# An antibody Fv against a Sphingobacterium ferric uptake regulator

The target is a ferric uptake regulator family protein from Sphingobacterium, possibly a single domain of it. The site combines an aromatic helical surface with a neighbouring basic loop and strand.

Target sequence: MRYNKTQQAILSVLEARAQPIYADDIFMQLNTVTKCHSYAAIYRNIQVLCEEGIIIAEKSTTARRKTLQIVHQK

Starting Fv: VH: EVQLVESGAEVKKPGASVKVSCKASGYQFGFGAMHWVRQAPGQRLEWMGWIQIYDGTTKYSQKFQDRVTITRDTSASTAYMELSSLRSEDTAIYYCARDEGDYDFTTMVIESLVADYWGQGTLVTVSS VL: QSALTQPASVSGSPGQSITISCTGTSSDIGGGYDVSWFQQHPGKAPKLMLYDNSKRPSGVSSRFSGSKSGNTASLTISGLQAEDEADYYCSSDASSNKLVFGGGTKLTVL

Co-folded model of the target and the binder:
Amino acid sequence: MRYNKTQQAILSVLEARAQPIYADDIFMQLNTVTKCHSYAAIYRNIQVLCEEGIIIAEKSTTARRKTLQIVHQK
Amino acid sequence: EVQLVESGAEVKKPGASVKVSCKASGYQFGFGAMHWVRQAPGQRLEWMGWIQIYDGTTKYSQKFQDRVTITRDTSASTAYMELSSLRSEDTAIYYCARDEGDYDFTTMVIESLVADYWGQGTLVTVSS
Amino acid sequence: QSALTQPASVSGSPGQSITISCTGTSSDIGGGYDVSWFQQHPGKAPKLMLYDNSKRPSGVSSRFSGSKSGNTASLTISGLQAEDEADYYCSSDASSNKLVFGGGTKLTVL
Repeated sequence: MRYNKTQQAILSVLEARAQPIYADDIFMQLNTVTKCHSYAAIYRNIQVLCEEGIIIAEKSTTARRKTLQIVHQK
Repeated sequence: EVQLVESGAEVKKPGASVKVSCKASGYQFGFGAMHWVRQAPGQRLEWMGWIQIYDGTTKYSQKFQDRVTITRDTSASTAYMELSSLRSEDTAIYYCARDEGDYDFTTMVIESLVADYWGQGTLVTVSS
Repeated sequence: QSALTQPASVSGSPGQSITISCTGTSSDIGGGYDVSWFQQHPGKAPKLMLYDNSKRPSGVSSRFSGSKSGNTASLTISGLQAEDEADYYCSSDASSNKLVFGGGTKLTVL
């Protein structure tokens, strides 16, 4: 499956992290240098990647928001 | 630290409208939601509605749906509540309260609603 | 929309434990929806004490605990202290993606 630019950017952030992270962490990292990703665009692409089983959202023990991480590492 | 700072007290006449602002800081405003809750003197907390910040989706209490409008300005990290056709019984303290945003990434709606941080409250007095 | 039912008042002496009940319907607590509890001192905004029925936010004393069974949630305060004197509100999610509050309980520490 081919990923769009936003999906590739999200996956790159997640691949660089050893720990599951929140959607706002992804937004902050992607928009720190270039403010080109809206909240809605980030959330829509997280939804697609979750639906396809590429990333997973799980309950956090420390916050009410869910954490995100990649599922399909080969 | 999470902070919610509401606009100052208002005195209004019956039939007027009021718009209360709630400026957020200490977190990423665009990922949460904002509740509006009021409390008349000596009365219970009364939920008015909420807004999902990232897309502006609102849900209102049936009691207020004809008179309340909740909006946000993401660039200003500010939520607003406007109540129209004011009556004396609308005299109350109006609170904004943050919801951290426990999204269901299948539906993109916050499923578990928790008002975790509250503004200081805005007294709105409606008198003739 | 219905409010959740709480006793109007409860009282206890310092060091005792007290419990405040919060009863709803099948459209909220009884439907498996989660309960939060708030403490409100006079002239102050409410403060979240418990969420998800029994979880404490950071900085909230372990003297505060919660449970839920059927249509009823409970807040228990152990080792009662004078500063616990306040109004306590429960809230529940509702099936229509709305929030519902209880009528509030005045806790008096004698």

All structures and binding effects here are model predictions, not experimental findings. Binder residues are marked HC (heavy chain) or LC (light chain) and numbered sequentially along each chain; unmarked residues are the target's. Each mutant is compared with the template, the best design up to that point.

## CDR-H1 and CDR-H3 around Tyr43

The first mutant is HC Gln28Ile/Phe31His/Phe105Thr. HC Gln28 rests on Asp24 and Met28, HC Phe31 covers Ala23, Asp24, Phe27, Tyr39 and Tyr43, and HC Phe105 lies against Tyr43, Ile46 and Leu68. With these substitutions, predicted affinity slips. The model cannot place the mutant reliably. Losing both phenyl rings may remove too much nonpolar surface, though no single substitution can be blamed.

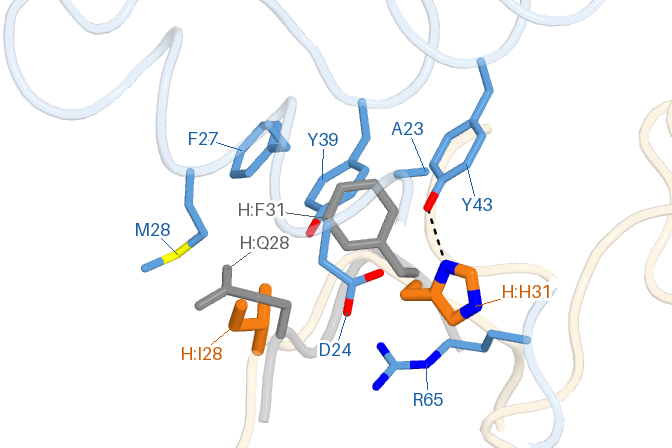
HC Phe31His and Gln28Ile near Asp24, Met28, Tyr39 and Tyr43, with old side chains gray, new ones orange and target residues blue. Each close-up shows one of several predicted models, with close polar atoms joined by dashes; the text follows the consensus of the predictions, so the two can differ.

HC Tyr103Ile/Phe105Tyr alters CDR-H3, where both original rings touch Tyr43 and the HC Tyr103 backbone hydrogen-bonds to Lys66. Against the template, this mutant likely wins on predicted binding, and it becomes the new template. HC Ile103 keeps both contacts, while HC Tyr105 holds Tyr43 and Ile46 and reaches Ala57 and Lys66 in place of Leu68. HC Asp102 trades its Lys66 salt bridge for a hydrogen bond to that residue's backbone. A hydroxyl-bearing ring may suit this partly polar surface, but the credit belongs to the pair.

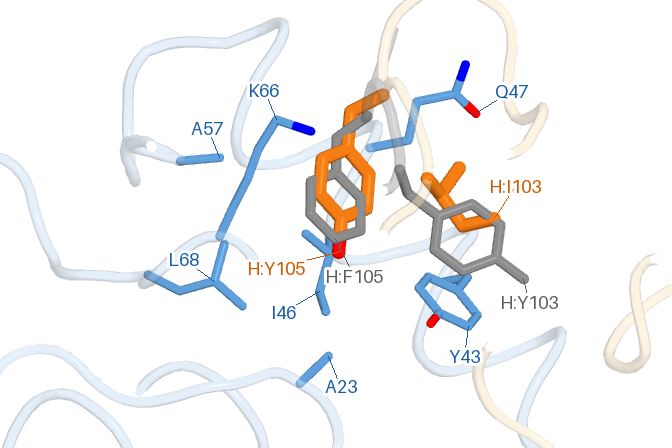
HC Phe105Tyr and Tyr103Ile beside Tyr43, Ile46, Ala57 and Lys66.

In HC Gln28Pro/Met108Pro, the glutamine being replaced touches Met28 and hydrogen-bonds to Tyr39, and the methionine lies on Tyr43 and Gln47. Interaction with the target is predicted to be strongly disfavoured, and no dependable binding mode emerges. Proline restricts the backbone and removes its amide hydrogen, so either loop could be distorted.

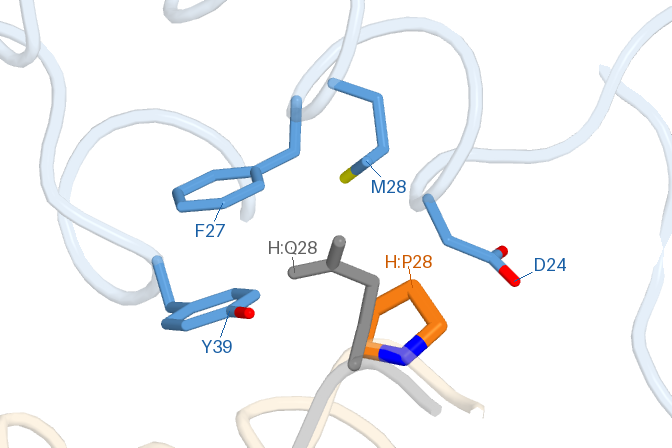
HC Gln28Pro near Asp24, Met28 and Tyr39.

HC Phe31Arg replaces the ring that spans Ala23, Asp24, Phe27, Tyr39, Tyr43 and now Arg65. The change seems to help predicted binding greatly and is carried forward. The arginine forms a salt bridge with Asp24 and still lies against both tyrosines. Pairing with the carboxylate probably outweighs the lost contact with Ala23 and Phe27 and the nearby positive charge of Arg65.

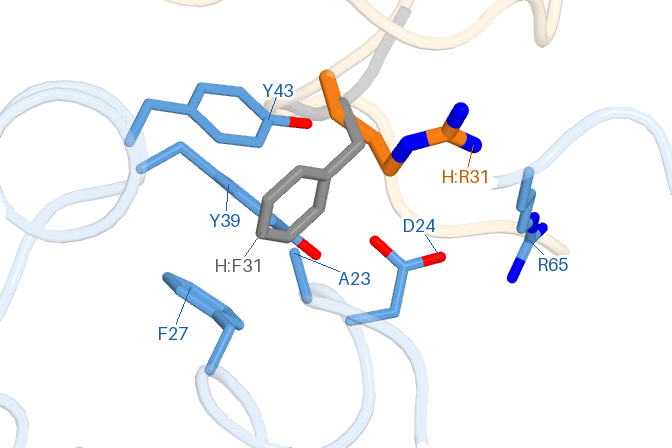
HC Phe31Arg among Asp24, Tyr39, Tyr43 and Arg65.

HC Ile103Gly removes a side chain resting on Tyr43, at a position whose backbone bonds to Lys66. Here computed affinity falls steeply, and the complex is no longer modelled with confidence. Tyrosine and isoleucine both cover Tyr43, whereas glycine probably leaves it exposed and loosens the loop.

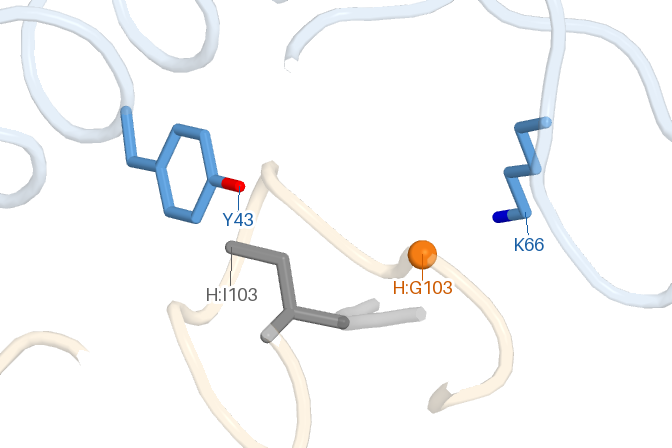
HC Ile103Gly with Tyr43 and Lys66.

## The edge at Tyr39 and Ala40

HC Gly30Lys adds a long, charged side chain where glycine only grazes Tyr39. This mutant likely loses to the template by a wide margin in predicted binding. The lysine does settle against Tyr39, so the contacts do not explain the loss. CDR-H1 may need the backbone freedom of glycine here.

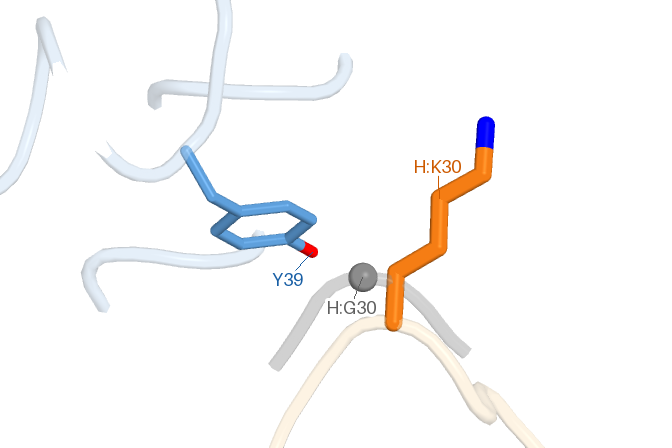
HC Gly30Lys next to Tyr39.

HC Tyr54Ser shrinks a CDR-H2 residue that leans on Ala40 and Tyr43. The modelled interaction is essentially unaffected, and the template stays as it is. Serine loses Ala40 but still meets Tyr43, suggesting that the ring contributes little.

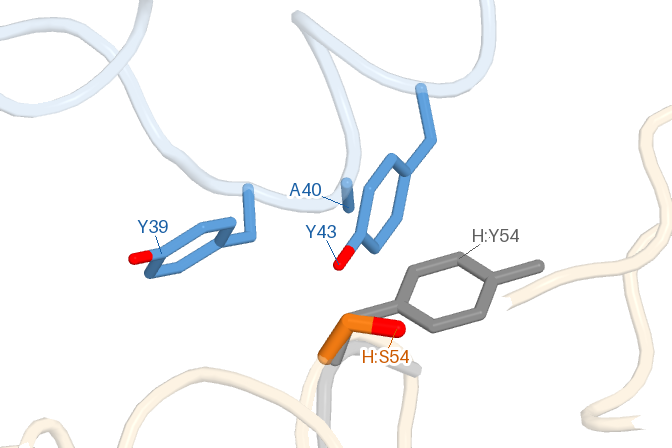
HC Tyr54Ser near Tyr39, Ala40 and Tyr43.

## Lys66, Asp24 and Gln47

HC Glu111Leu replaces a carboxylate that is salt-bridged to Lys66. The substitution seems to hurt predicted binding badly. Leucine finds no lasting partner, HC Ile103 loses its backbone bond to Lys66, and HC Tyr105 loses packing against Lys66 and Gln47. The glutamate may hold the lysine where the rest of the loop can use it.

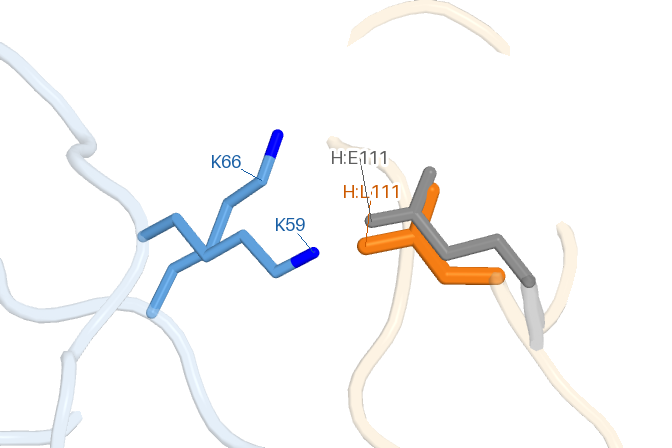
HC Glu111Leu with Lys59 and Lys66.

HC Arg31Phe/Tyr105Phe restores two starting residues. In the template, the arginine pairs with Asp24, and the tyrosine spans Tyr43, Ile46, Gln47, Ala57 and Lys66, with a backbone hydrogen bond to Gln47. With both reverted, predicted affinity drops sharply. HC Phe31 recovers its nonpolar contacts but cannot form the salt bridge, and HC Phe105 keeps only Tyr43, Ile46 and Ala57. The earlier result at HC position 31 could account for much of this, so the value of the hydroxyl remains uncertain.

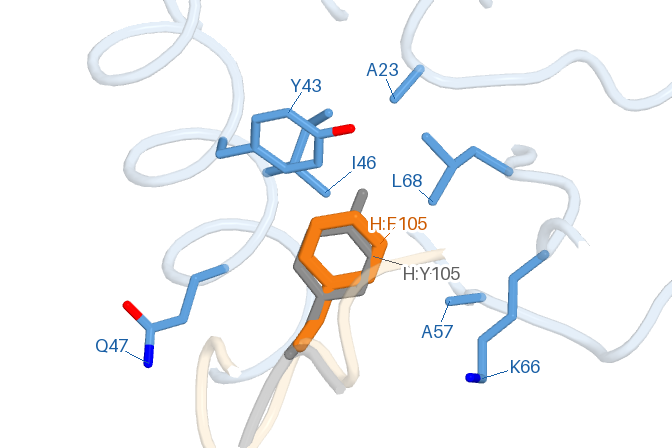
HC Tyr105Phe among Tyr43, Ile46, Gln47, Ala57 and Lys66.

HC Arg31Gly strips away the side chain that pairs with Asp24 and lies on Tyr39 and Tyr43. Against the template, it likely loses on computed binding. Glycine merely brushes the tyrosines and Arg65, HC Glu100 now sits near the like-charged Asp24, and HC Tyr105 lets go of Gln47. Since both glycine and phenylalanine trail arginine, charge appears to matter more than bulk alone.

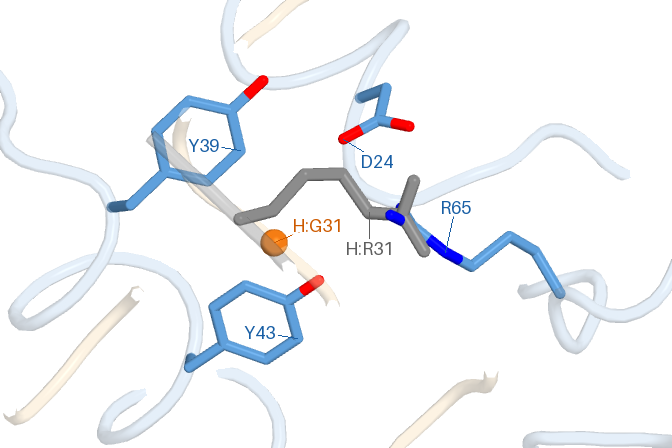
HC Arg31Gly near Asp24, Tyr39, Tyr43 and Arg65.

HC Gly30Val/Tyr105Phe/Thr106Met changes the broadly engaged tyrosine and two residues in faint contact, the glycine with Tyr39 and the threonine with Gln47. Binding is expected to be heavily disfavoured, and the mutant's placement is uncertain. A branched side chain at HC position 30 could strain the loop, but the three effects cannot be separated.

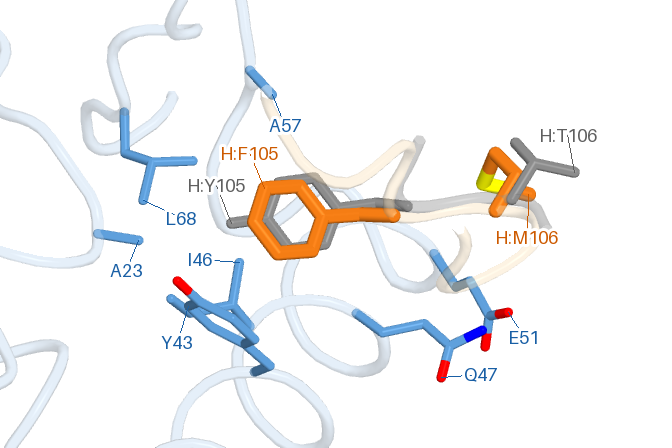
HC Tyr105Phe and Thr106Met near Tyr43, Ile46, Gln47 and Glu51.

## Arg64 and the surrounding loops

In HC Phe29Arg/Thr57Lys/Ser112Asn, neither the phenylalanine nor the threonine has a persistent target contact, while the serine bonds to Arg64 through its backbone. The combination seems to help predicted binding and becomes the template. HC Arg29 just reaches Asp24 and Tyr39, HC Lys57 stays clear of the target, and HC Asn112 keeps the backbone bond. Elsewhere, HC Asp116 gains a salt bridge to Arg64, HC Asp102 hydrogen-bonds to Tyr43, and HC Tyr105 reaches Leu68, although HC Ile103 loses its bond to Lys66. The benefit may come indirectly from a reseating of CDR-H3, and it cannot be assigned to one substitution.

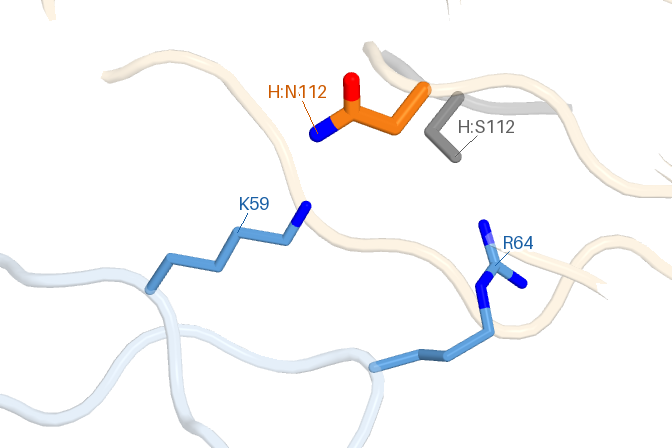
HC Ser112Asn with Lys59 and Arg64.

HC Gly30Ala/Arg31Val/Tyr105Gly replaces the glycine beside Tyr39, the arginine paired with Asp24, and the ring stretching from Tyr43 to Leu68. Modelled affinity falls a long way. The binder shifts, with HC Ala30 making backbone bonds to Asp24 and Tyr39, HC Val31 resting on Asp24 and both tyrosines, and HC Arg29 taking over the salt bridge. HC Gly105 hardly meets the target, and HC Tyr54 disengages. The new CDR-H1 contacts apparently cannot make up for those lost.

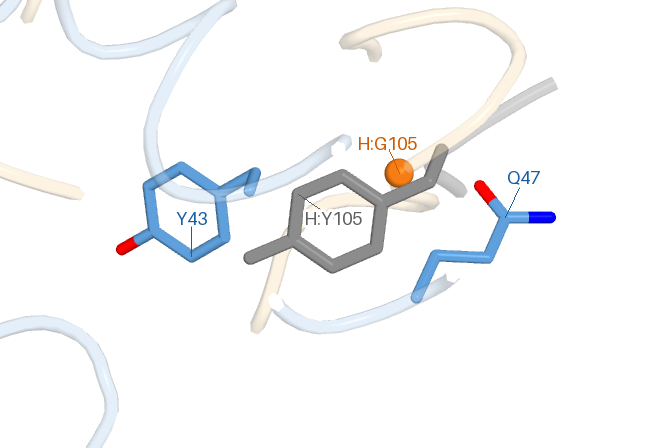
HC Tyr105Gly near Tyr43 and Gln47, with the old binder laid onto the new pose.

HC Arg29Ala/Tyr54Arg/Asp99Phe alters, respectively, a light contact with Asp24 and Tyr39, packing on Ala40 and Tyr43, and a salt bridge to Arg64. This mutant likely falls far behind the template in predicted binding, and no trustworthy pose is found. Losing the carboxylate is a plausible cause, though an added arginine may also suit this basic target poorly.

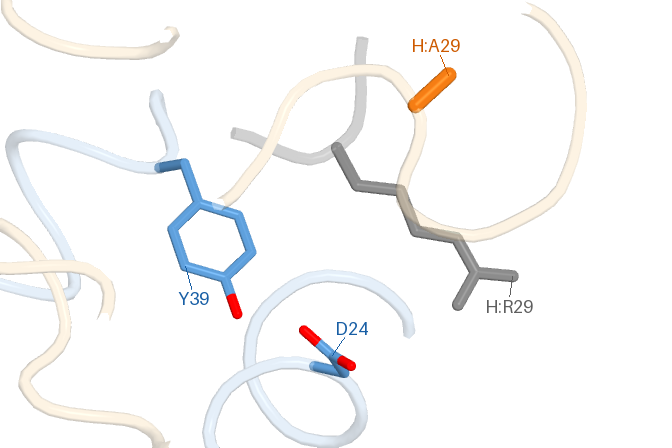
HC Arg29Ala near Asp24 and Tyr39, with the mutant laid onto the earlier design's pose.

HC Gly30Ser/Asp102Gln changes the glycine by Tyr39 and an aspartate that touches Arg65 and Lys66 and hydrogen-bonds to Tyr43 and the Lys66 backbone. Interaction is predicted to be much less favourable, with no well-defined complex. The longer, neutral glutamine may not reproduce those bonds, but the loss of glycine could equally be responsible.

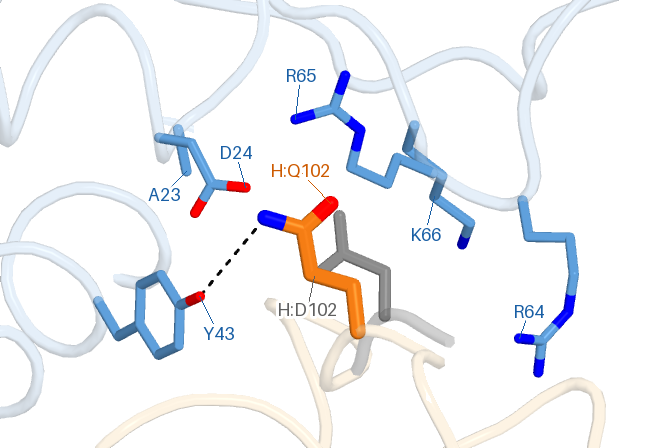
HC Asp102Gln among Tyr43, Arg64, Arg65 and Lys66.

HC Asp99Pro replaces the aspartate paired with Arg64 at the base of CDR-H3. The change seems to hurt computed binding severely, and the model cannot settle on a pose. Proline removes the charge and constrains the backbone, and either could matter. The phenylalanine tried here also lacks the charge.

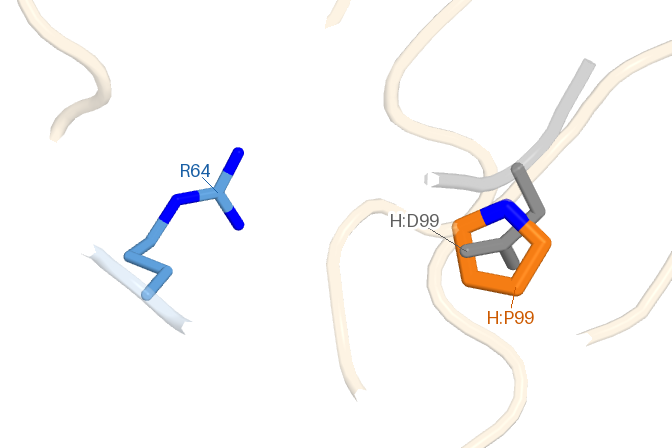
HC Asp99Pro beside Arg64.

## The interface as a whole

The best design carries HC Phe29Arg/Phe31Arg/Thr57Lys/Tyr103Ile/Phe105Tyr/Ser112Asn. It is predicted to bind far better than the starting Fv, with a confidently modelled interface.

Final Fv: VH: EVQLVESGAEVKKPGASVKVSCKASGYQRGRGAMHWVRQAPGQRLEWMGWIQIYDGKTKYSQKFQDRVTITRDTSASTAYMELSSLRSEDTAIYYCARDEGDIDYTTMVIENLVADYWGQGTLVTVSS VL: QSALTQPASVSGSPGQSITISCTGTSSDIGGGYDVSWFQQHPGKAPKLMLYDNSKRPSGVSSRFSGSKSGNTASLTISGLQAEDEADYYCSSDASSNKLVFGGGTKLTVL

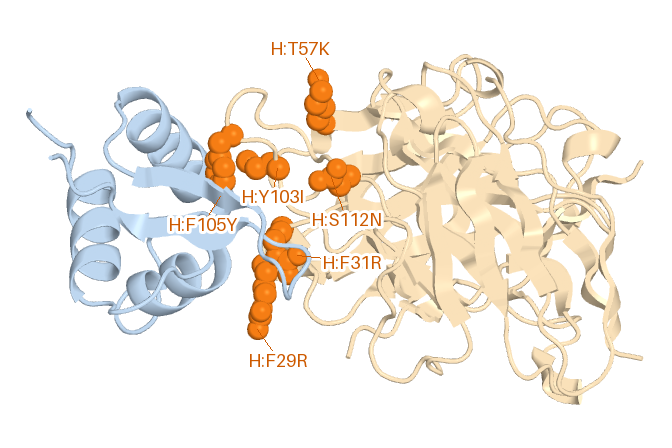
The final complex, with the target pale blue, the binder pale orange and side chains that differ from the start as orange spheres.

The predictions favour matching charges around a covered Tyr43. Asp24 is best served by arginine at HC position 31. The basic patch favours carboxylates, with HC Glu111 at Lys66 and probably HC Asp99 at Arg64. HC Asp102, HC Asp116 and LC Asp34, which pairs with Lys59, fit that pattern, although none is tested alone.

Around Tyr43 and Ile46, the models favour a bulky nonpolar residue such as isoleucine at HC position 103 and an aromatic one, probably tyrosine, at HC position 105. HC position 54 tolerates serine. The predictions argue against neutralising the CDR-H3 carboxylates, cutting the packing residues down to glycine, or putting proline in the contact loops. They also favour keeping HC Gly30, since every mutant that replaces it fares far worse, although only lysine is tested on its own.